Student: Which surface does this 66-residue minibinder cover on its target, an OsmC family protein from a Pseudobdellovibrionaceae bacterium?

Target: MKLPLQFQVKCHSQSGIQKVWSIDSYGQQTLCAIPSEFGGPGGGLSPEDLFAQALTNCFIATFKVYAENSKLTFSDVQVDTNLTVNMNDNKKVTMHSCHFDIRLYQTPQPEKAELLIKKSFESGFILNSVKTELSYSLQICE

Starting binder: GRYRRILYAYKKKSFNLEEFKEEFYKNHNVEYFYVKQYDDDDEDSDYVYLTVDAYFKDDDDDKLLQ

The two are predicted to dock like this:
């Protein structure tokens, strides 16, 4: 892997908190909105939704690479992610904590899977680029 | 009851075992459960790891989100 790498995002928006906007990468557009909890219209992904998705996507990508390299197979991995927005000790609103409820299905190597999931959180680039307190639970399922 | 083994990982700096046990009992319909905290082979890890052996009162595998 040759560094640095660059990833580009394009965005535009009209004024007003009731106005939705779009965000684009390579022609893949996502509808975005201020959530109703913050006085917006809802109906689109919030910055908080996208933040939680980036973390979840990082886990999925990192784990799949480790699994491929270690020849670990499974039929499915499911992640239910819960991001909590709260005040920190300095009374600032932050992406305070994020929990990943992970269920891995039909793997012949459950102990290897546990290890690779552990390594995914230790090494995932986005997972290790945030101040958010991360945690996970894991069940190996049939 | 239904037995499940669940693994957890938390950042060391924010983790409190007694708070975890209270939240687990509050959020799950368990008859009883046992929590073991164990050391990672990597002593520099920022994570605490737990194994929870839980005996649920129902067969329904409820929500395991924290």
């Amino acid at each position: 892997m040759k560094l640095p790498l660059q990833f580009q995002v394009k965005c535009h928006s009209q004024s007003g908190i009731q106005k939705v906007w779009s965000i684009d990468s390579y022609g893949q557009q996502t509808l975005c909105a201020i959530p109703s909890e913050f006085g917006g219209p809802g109906g689109g992904l919030s910055p908080e939704d996208l933040f939680a998705q980036a973390l979840t996507n990082c886990f999925i990508a990192t784990f799949k690479v480790y699994a491929e390299n270690s020849k670990l197979t499974f039929s499915d991995v499911q992640v239910d992610t819960n991001l909590t927005v709260n005040m920190n000790d300095n009374k600032k609103v932050t992406m305070h904590s994020c929990h990943f409820d992970i269920r891995l299905y039909q793997t012949p190597q459950p102990e290897k899977a546990e290890l690779l999931i552990k390594k995914s959180f230790e090494s995932g680039f986005i997972l290790n680029s945030v101040k958010t307190e991360l945690s996970y639970s894991l069940q190996i399922c049939e | 009851g239904r037995y499940r083994r669940i693994l957890y990982a938390y950042k060391k700096k924010s983790f409190n075992l007694e708070e975890f046990k209270e939240e687990f009992y509050k959020n799950h319909n368990v008859e009883y459960f046992y929590v073991k905290q164990y050391d990672d082979d990597d002593e520099d890890s920022d994570y605490v790891y737990l194994t929870v052996d839980a005996y649920f009162k129902d067969d329904d595998d409820d929500k395991l989100l924290q």

Tutor: It covers an exposed strand and the neighbouring helix. The binder's first strand pairs with the target's, making backbone hydrogen bonds from L7 to target L138 and from A9 to target Y136. Binder Y49, on the third strand, meets target K118 and E122 on the helix. All structures and outcomes here are computed predictions, untested by experiment.

Student: Does the candidate I6->R/A9->Q/Y49->R improve predicted binding?

Tutor: No, it is a large regression. Originally, I6 rests against target Q139, A9 against Y136 and Y49 against K118, with a hydrogen bond to E122. The variant has no reliable pose. Long polar side chains may fit these sites poorly, but no single mutation can be blamed.

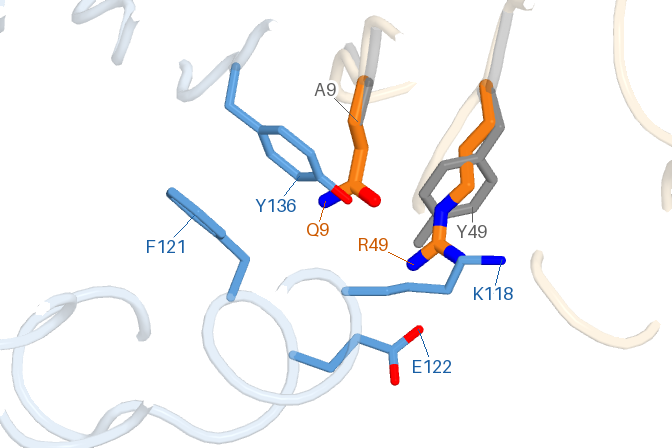
Y49->R/A9->Q laid onto the earlier pose near target K118, E122 and Y136, with old side chains gray, new ones orange and target residues blue. Here and below, any dashes link polar atoms that lie close in one sampled model; only those that persist from model to model count as bonds in the text.

Student: How would you categorise I6->Y/Y49->D/L64->G for affinity?

Tutor: Strongly affinity-reducing, by prediction, and the binder cannot be placed with confidence. Aspartate at 49 would bring a negative charge toward target E122, a plausible penalty. Tyrosine adds bulk by target Q139, and glycine may loosen the binder's second helix.

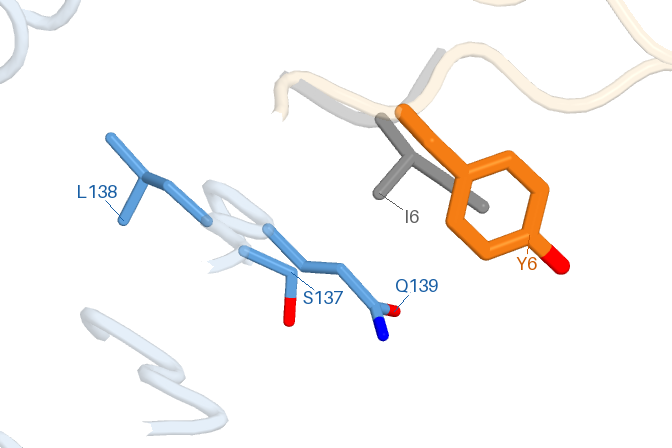
I6->Y beside target S137, L138 and Q139.

Student: Will the target be bound less tightly after A9->G/Y47->W/K63->R?

Tutor: No, more tightly, the prediction says, so this becomes the working design. On the third strand, Y47 only grazes target F121 and L134, whereas W47 sits against both and Y136. The larger ring probably covers this hydrophobic patch better, though its effect is not isolated. G9 keeps the backbone bond to target Y136, and R63 brushes R103. Binder K11 gains a backbone bond to target L134, while R5 loses its salt bridge to E114.

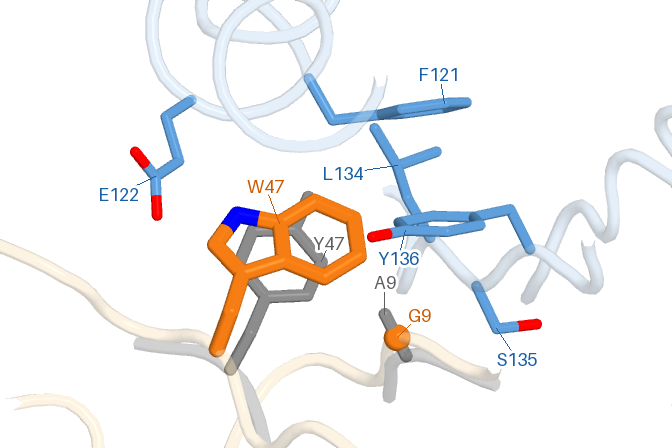
Y47->W/A9->G beside target F121, L134 and Y136.

Student: Can you tell me whether G9->F/Y10->F/K13->R/L65->K damages the interface?

Tutor: Yes, predicted binding suffers badly, and no dependable pose emerges. G9 lies in the paired strand opposite target Y136, where a phenyl ring may not fit. The mutations also alter Y10 and L65, which touch target S135 and Q139 respectively.

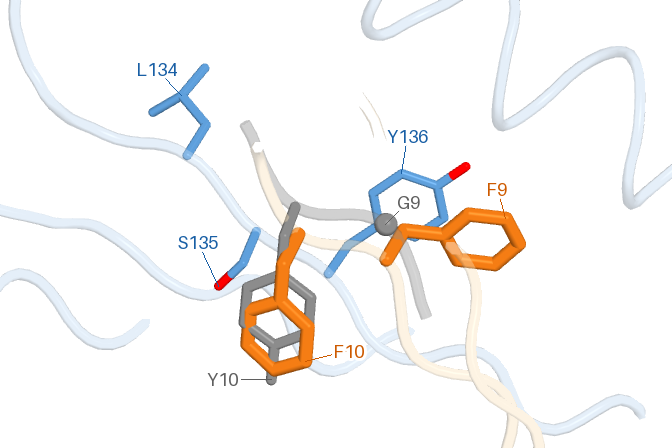
G9->F/Y10->F beside target L134, S135 and Y136.

Student: Is G9->E/D40->S/D42->Q/D61->P an improvement?

Tutor: No, predicted binding is far worse, with no trustworthy pose. Removing binder D40 from near the like-charged target E122 sounds helpful, but glutamate at 9 may crowd the strand pairing, and proline may disturb the second helix.

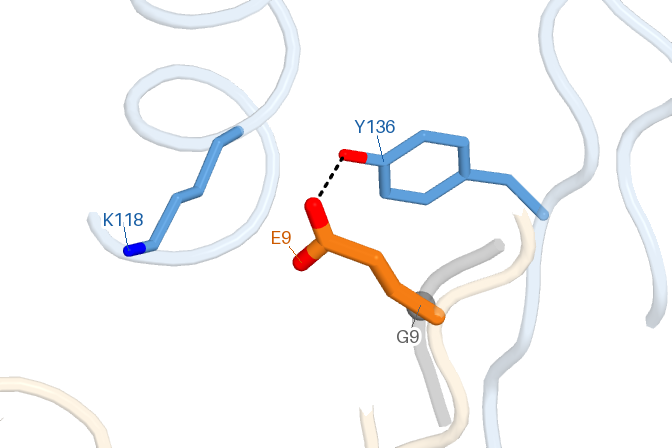
G9->E beside target K118 and Y136.

Student: Is Y8->I/D42->F/L64->F affinity-enhancing, reducing or neutral?

Tutor: Sharply reducing, as modelled. I8 retains the tyrosine's contact with target S137, F42 stays off the target, and F64 gains contact with Q139. Binder S14 loses contact with target E133, while K11 gains a hydrogen bond to N128. These modest shifts don't explain so large a drop.

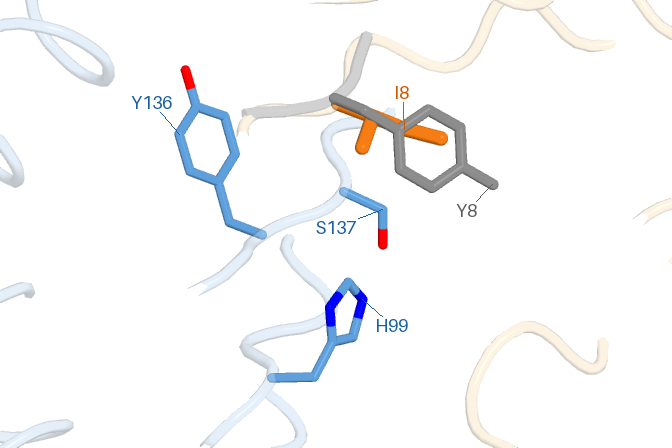
Y8->I beside target H99, Y136 and S137.

Student: Does Y38->A/D58->T/L65->V loosen the hold on the target?

Tutor: No, binding is predicted to tighten, and these loop mutations join the working design. V65 trades the leucine's contact with target Q139 for a backbone hydrogen bond to H99. A38 gives up a faint contact with target K118, and position 58 remains off the interface. Binder D40 also no longer sits near target E122, so reduced repulsion may contribute.

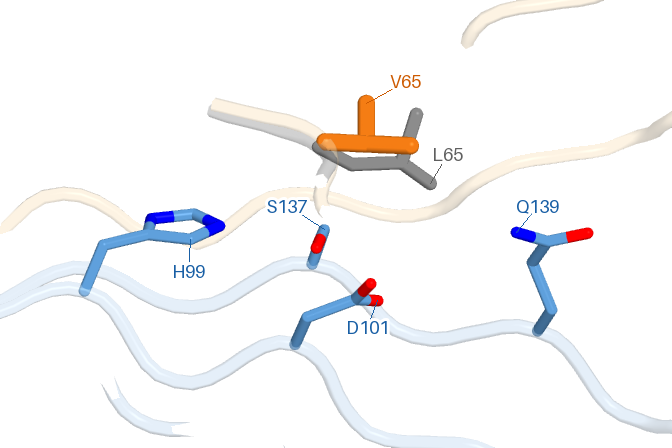
L65->V beside target H99, D101 and Q139.

Student: Would I6->V/Y8->Q/G9->D/D61->N harm the interface?

Tutor: Yes, binding is expected to suffer greatly, and the pose becomes uncertain. Glutamine removes the ring lying against target H99 and S137, while aspartate adds bulk and charge opposite target Y136. Either could unsettle the paired strand.

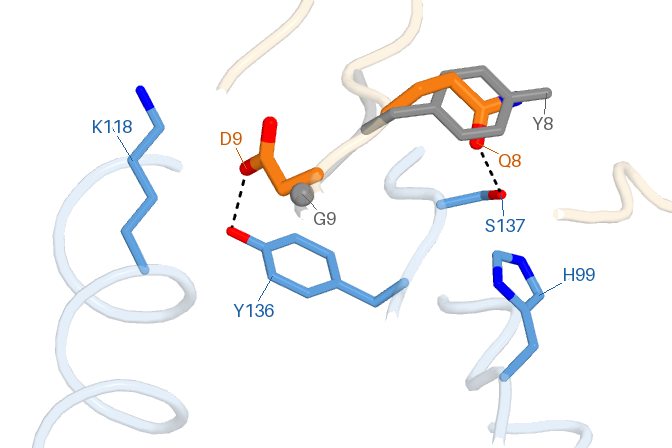
G9->D/Y8->Q beside target H99, K118, Y136 and S137.

Student: Does the candidate Y8->F/Y49->L/V65->A bind better?

Tutor: No, it is a predicted regression. L49 still touches target K118 but loses Y136 and the hydrogen bond to E122. F8 keeps target S137 but loses H99, and A65 loses the backbone bond to H99. Binder K11's backbone bond to target L134 also goes. New contacts, including a salt bridge from D40 to target K118, apparently don't compensate.

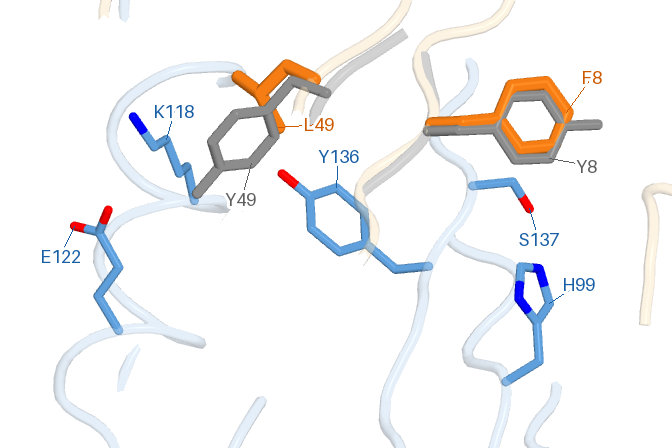
Y49->L/Y8->F beside target H99, K118, E122 and S137.

Student: Which affinity category fits I6->H/G9->L/K11->H?

Tutor: Heavily reducing, in the prediction, with no settled pose. In the working design, K11 hydrogen-bonds to target N128 and pairs with the backbone of L134. Histidine may lack the reach for N128, and leucine at 9 may again be too bulky.

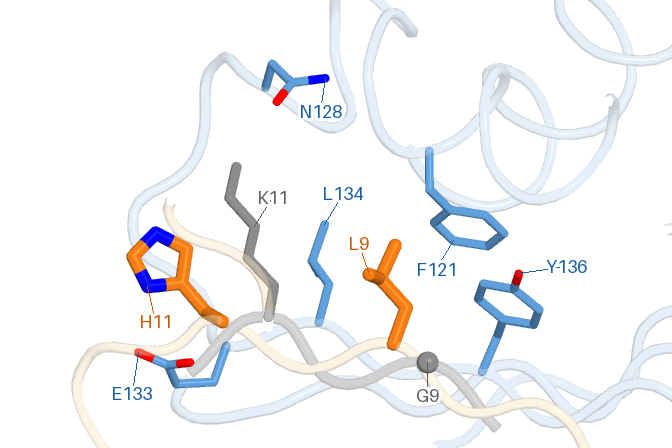
G9->L/K11->H beside target N128, L134 and Y136.

Student: Will binding be weaker after Y8->H/K12->A/Y49->I/L64->Q?

Tutor: Yes, much weaker, as computed. I49 keeps target K118 but loses Y136 and has no hydroxyl for E122. H8 loses target H99, Q64 loses the leucine's contact and backbone bond with D101, and position 12 stays unengaged. Binder L7's side chain also slips off target L138, so the damage is probably spread out.

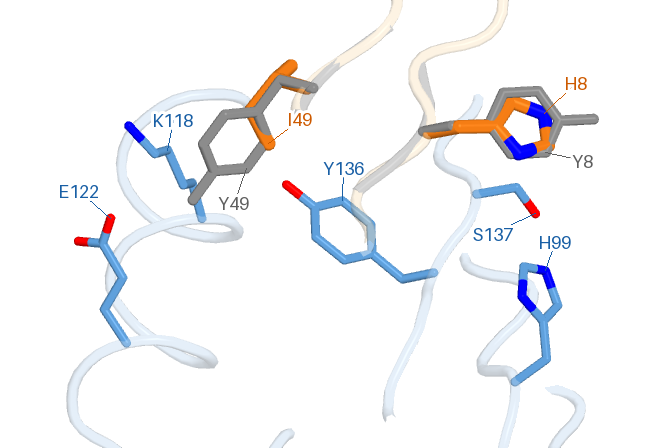
Y49->I/Y8->H beside target H99, K118, E122 and S137.

Student: Does D41->N/D62->S/V65->R do any damage?

Tutor: No, predicted binding roughly holds, and the working design stays unchanged. R65 forms salt bridges with target D80 and D101 and a hydrogen bond to Q78, but approaches the positive R103. Backbone bonds from binder 62 to target R103 and from 65 to H99 disappear. Gains and losses may cancel.

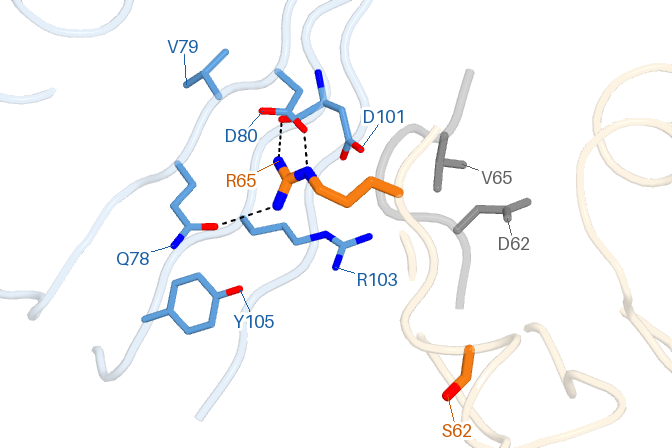
V65->R/D62->S near target Q78, D80, D101 and R103, with the old binder laid onto the new pose.

Student: Does L7->H/D62->A/L64->N represent an improvement?

Tutor: Yes, a predicted improvement, and it is carried forward. H7 keeps the leucine's contacts with target E114 and L138, including the backbone bond, and adds a hydrogen bond to E114. Positions 62 and 64 give up backbone bonds to target R103 and D101, while V65 switches from H99 to R103 and Q139. The gain could come from either the strand or the rearranged tail.

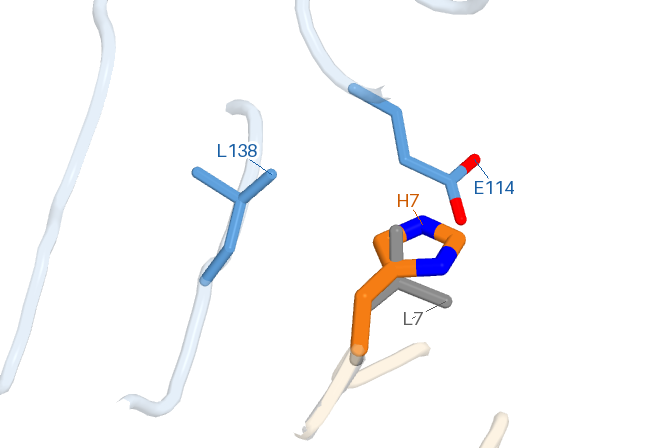
L7->H beside target E114 and L138.

Student: How would you classify R5->Y/H7->L/F15->V/E22->K?

Tutor: Affinity-enhancing, by prediction, making it the working design. The restored L7 loses the hydrogen bond to target E114 but touches K118 as well as E114 and L138. Y5 only skims the target, and binder V15 and K22 make no lasting contact with it. Y49 loses target Y136, and V65 its bond to Q139, so the contacts don't clearly explain the gain.

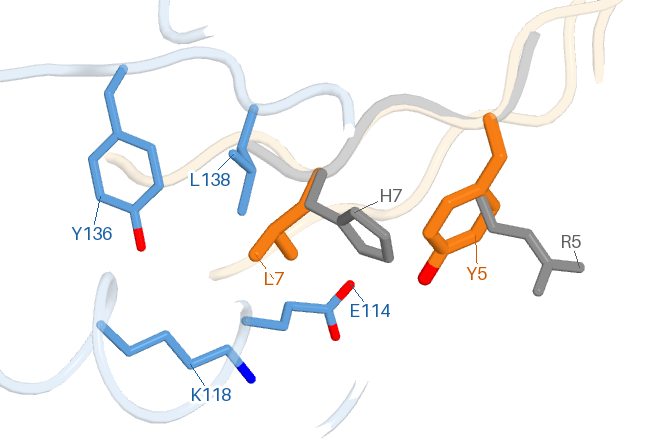
H7->L/R5->Y beside target E114, K118 and L138.

Student: Is the target held less tightly with Y8->L/W47->S/N64->W?

Tutor: Yes, far less tightly in the prediction, with no credible pose. W47 lies against target F121, E122, L134 and Y136, a surface serine is too small to cover. That is a likely cause, although Y8 by target S137 and N64 near R103 change too.

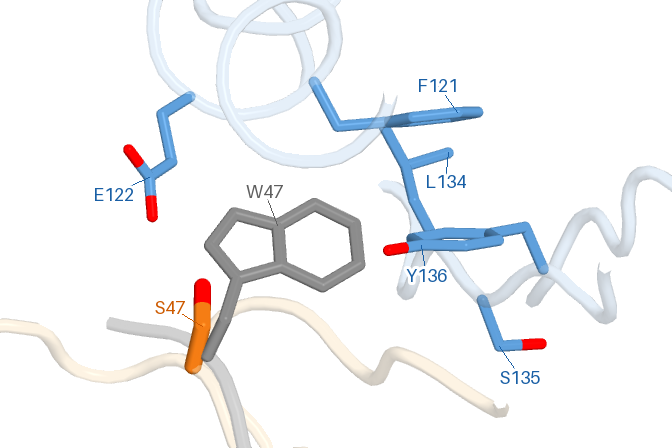
W47->S beside target F121, E122, L134 and Y136.

Student: Can you say whether R4->Y/I6->L/Y8->F/Y49->F hurts the interface?

Tutor: Yes, modelled binding suffers severely. F49 touches target K118 and Y136 but cannot hydrogen-bond to E122, and W47 loses E122 as well. Y4 and L6 contact target Q139, though L6 loses S137, which F8 keeps. The missing tyrosine hydroxyls may matter, but neither is removed alone.

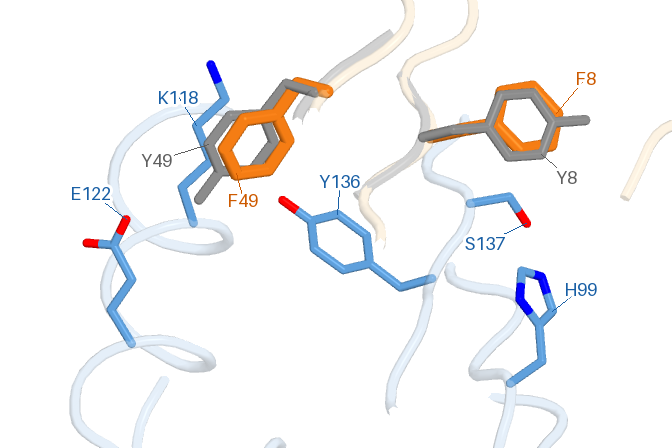
Y49->F/Y8->F beside target K118, E122, Y136 and S137.

Student: Which design is best overall?

Tutor: The working design carrying R5->Y/A9->G/F15->V/E22->K/Y38->A/Y47->W/D58->T/D62->A/K63->R/L64->N/L65->V. It is predicted to bind far better than the start, with a confidently modelled interface.

Final binder: GRYRYILYGYKKKSVNLEEFKKEFYKNHNVEYFYVKQADDDDEDSDWVYLTVDAYFKTDDDARNVQ

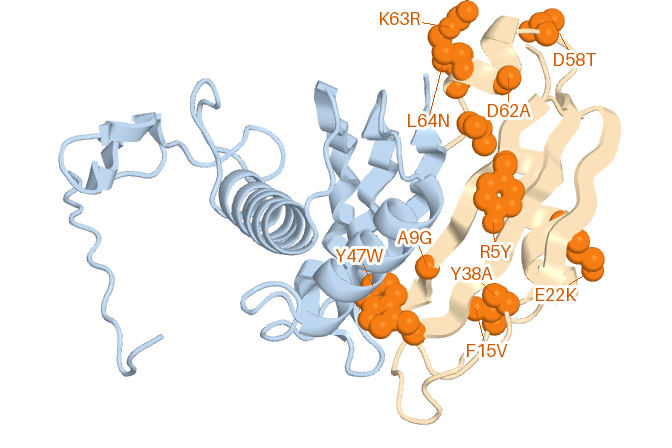
The whole final complex, with the target pale blue, the binder pale orange and side chains that differ from the start as orange spheres.

Student: What does this target want from a binder?

Tutor: The predictions favor a paired strand, with binder positions 7, 9 and 11 bonded to the backbones of target L138, Y136 and L134. Along it, they favor isoleucine at 6 by target Q139, leucine or histidine at 7 by E114, tyrosines at 8 and 10 over S137 and S135, glycine at 9, and lysine at 11 reaching N128.

On the third strand, they favor tryptophan at 47 over target F121, L134 and Y136, and tyrosine at 49, offering its ring to K118 and its hydroxyl to E122. The binder's tail holds target R103 through backbone bonds from 63 and 65, and the candidate adding salt bridges at 65 brings no net gain.

They argue against bulky or charged side chains at 9, shrinking 47, replacing I6, Y8 or Y49, and perhaps acidic residues near target E122. Since every candidate combines mutations, each of these preferences remains an inference.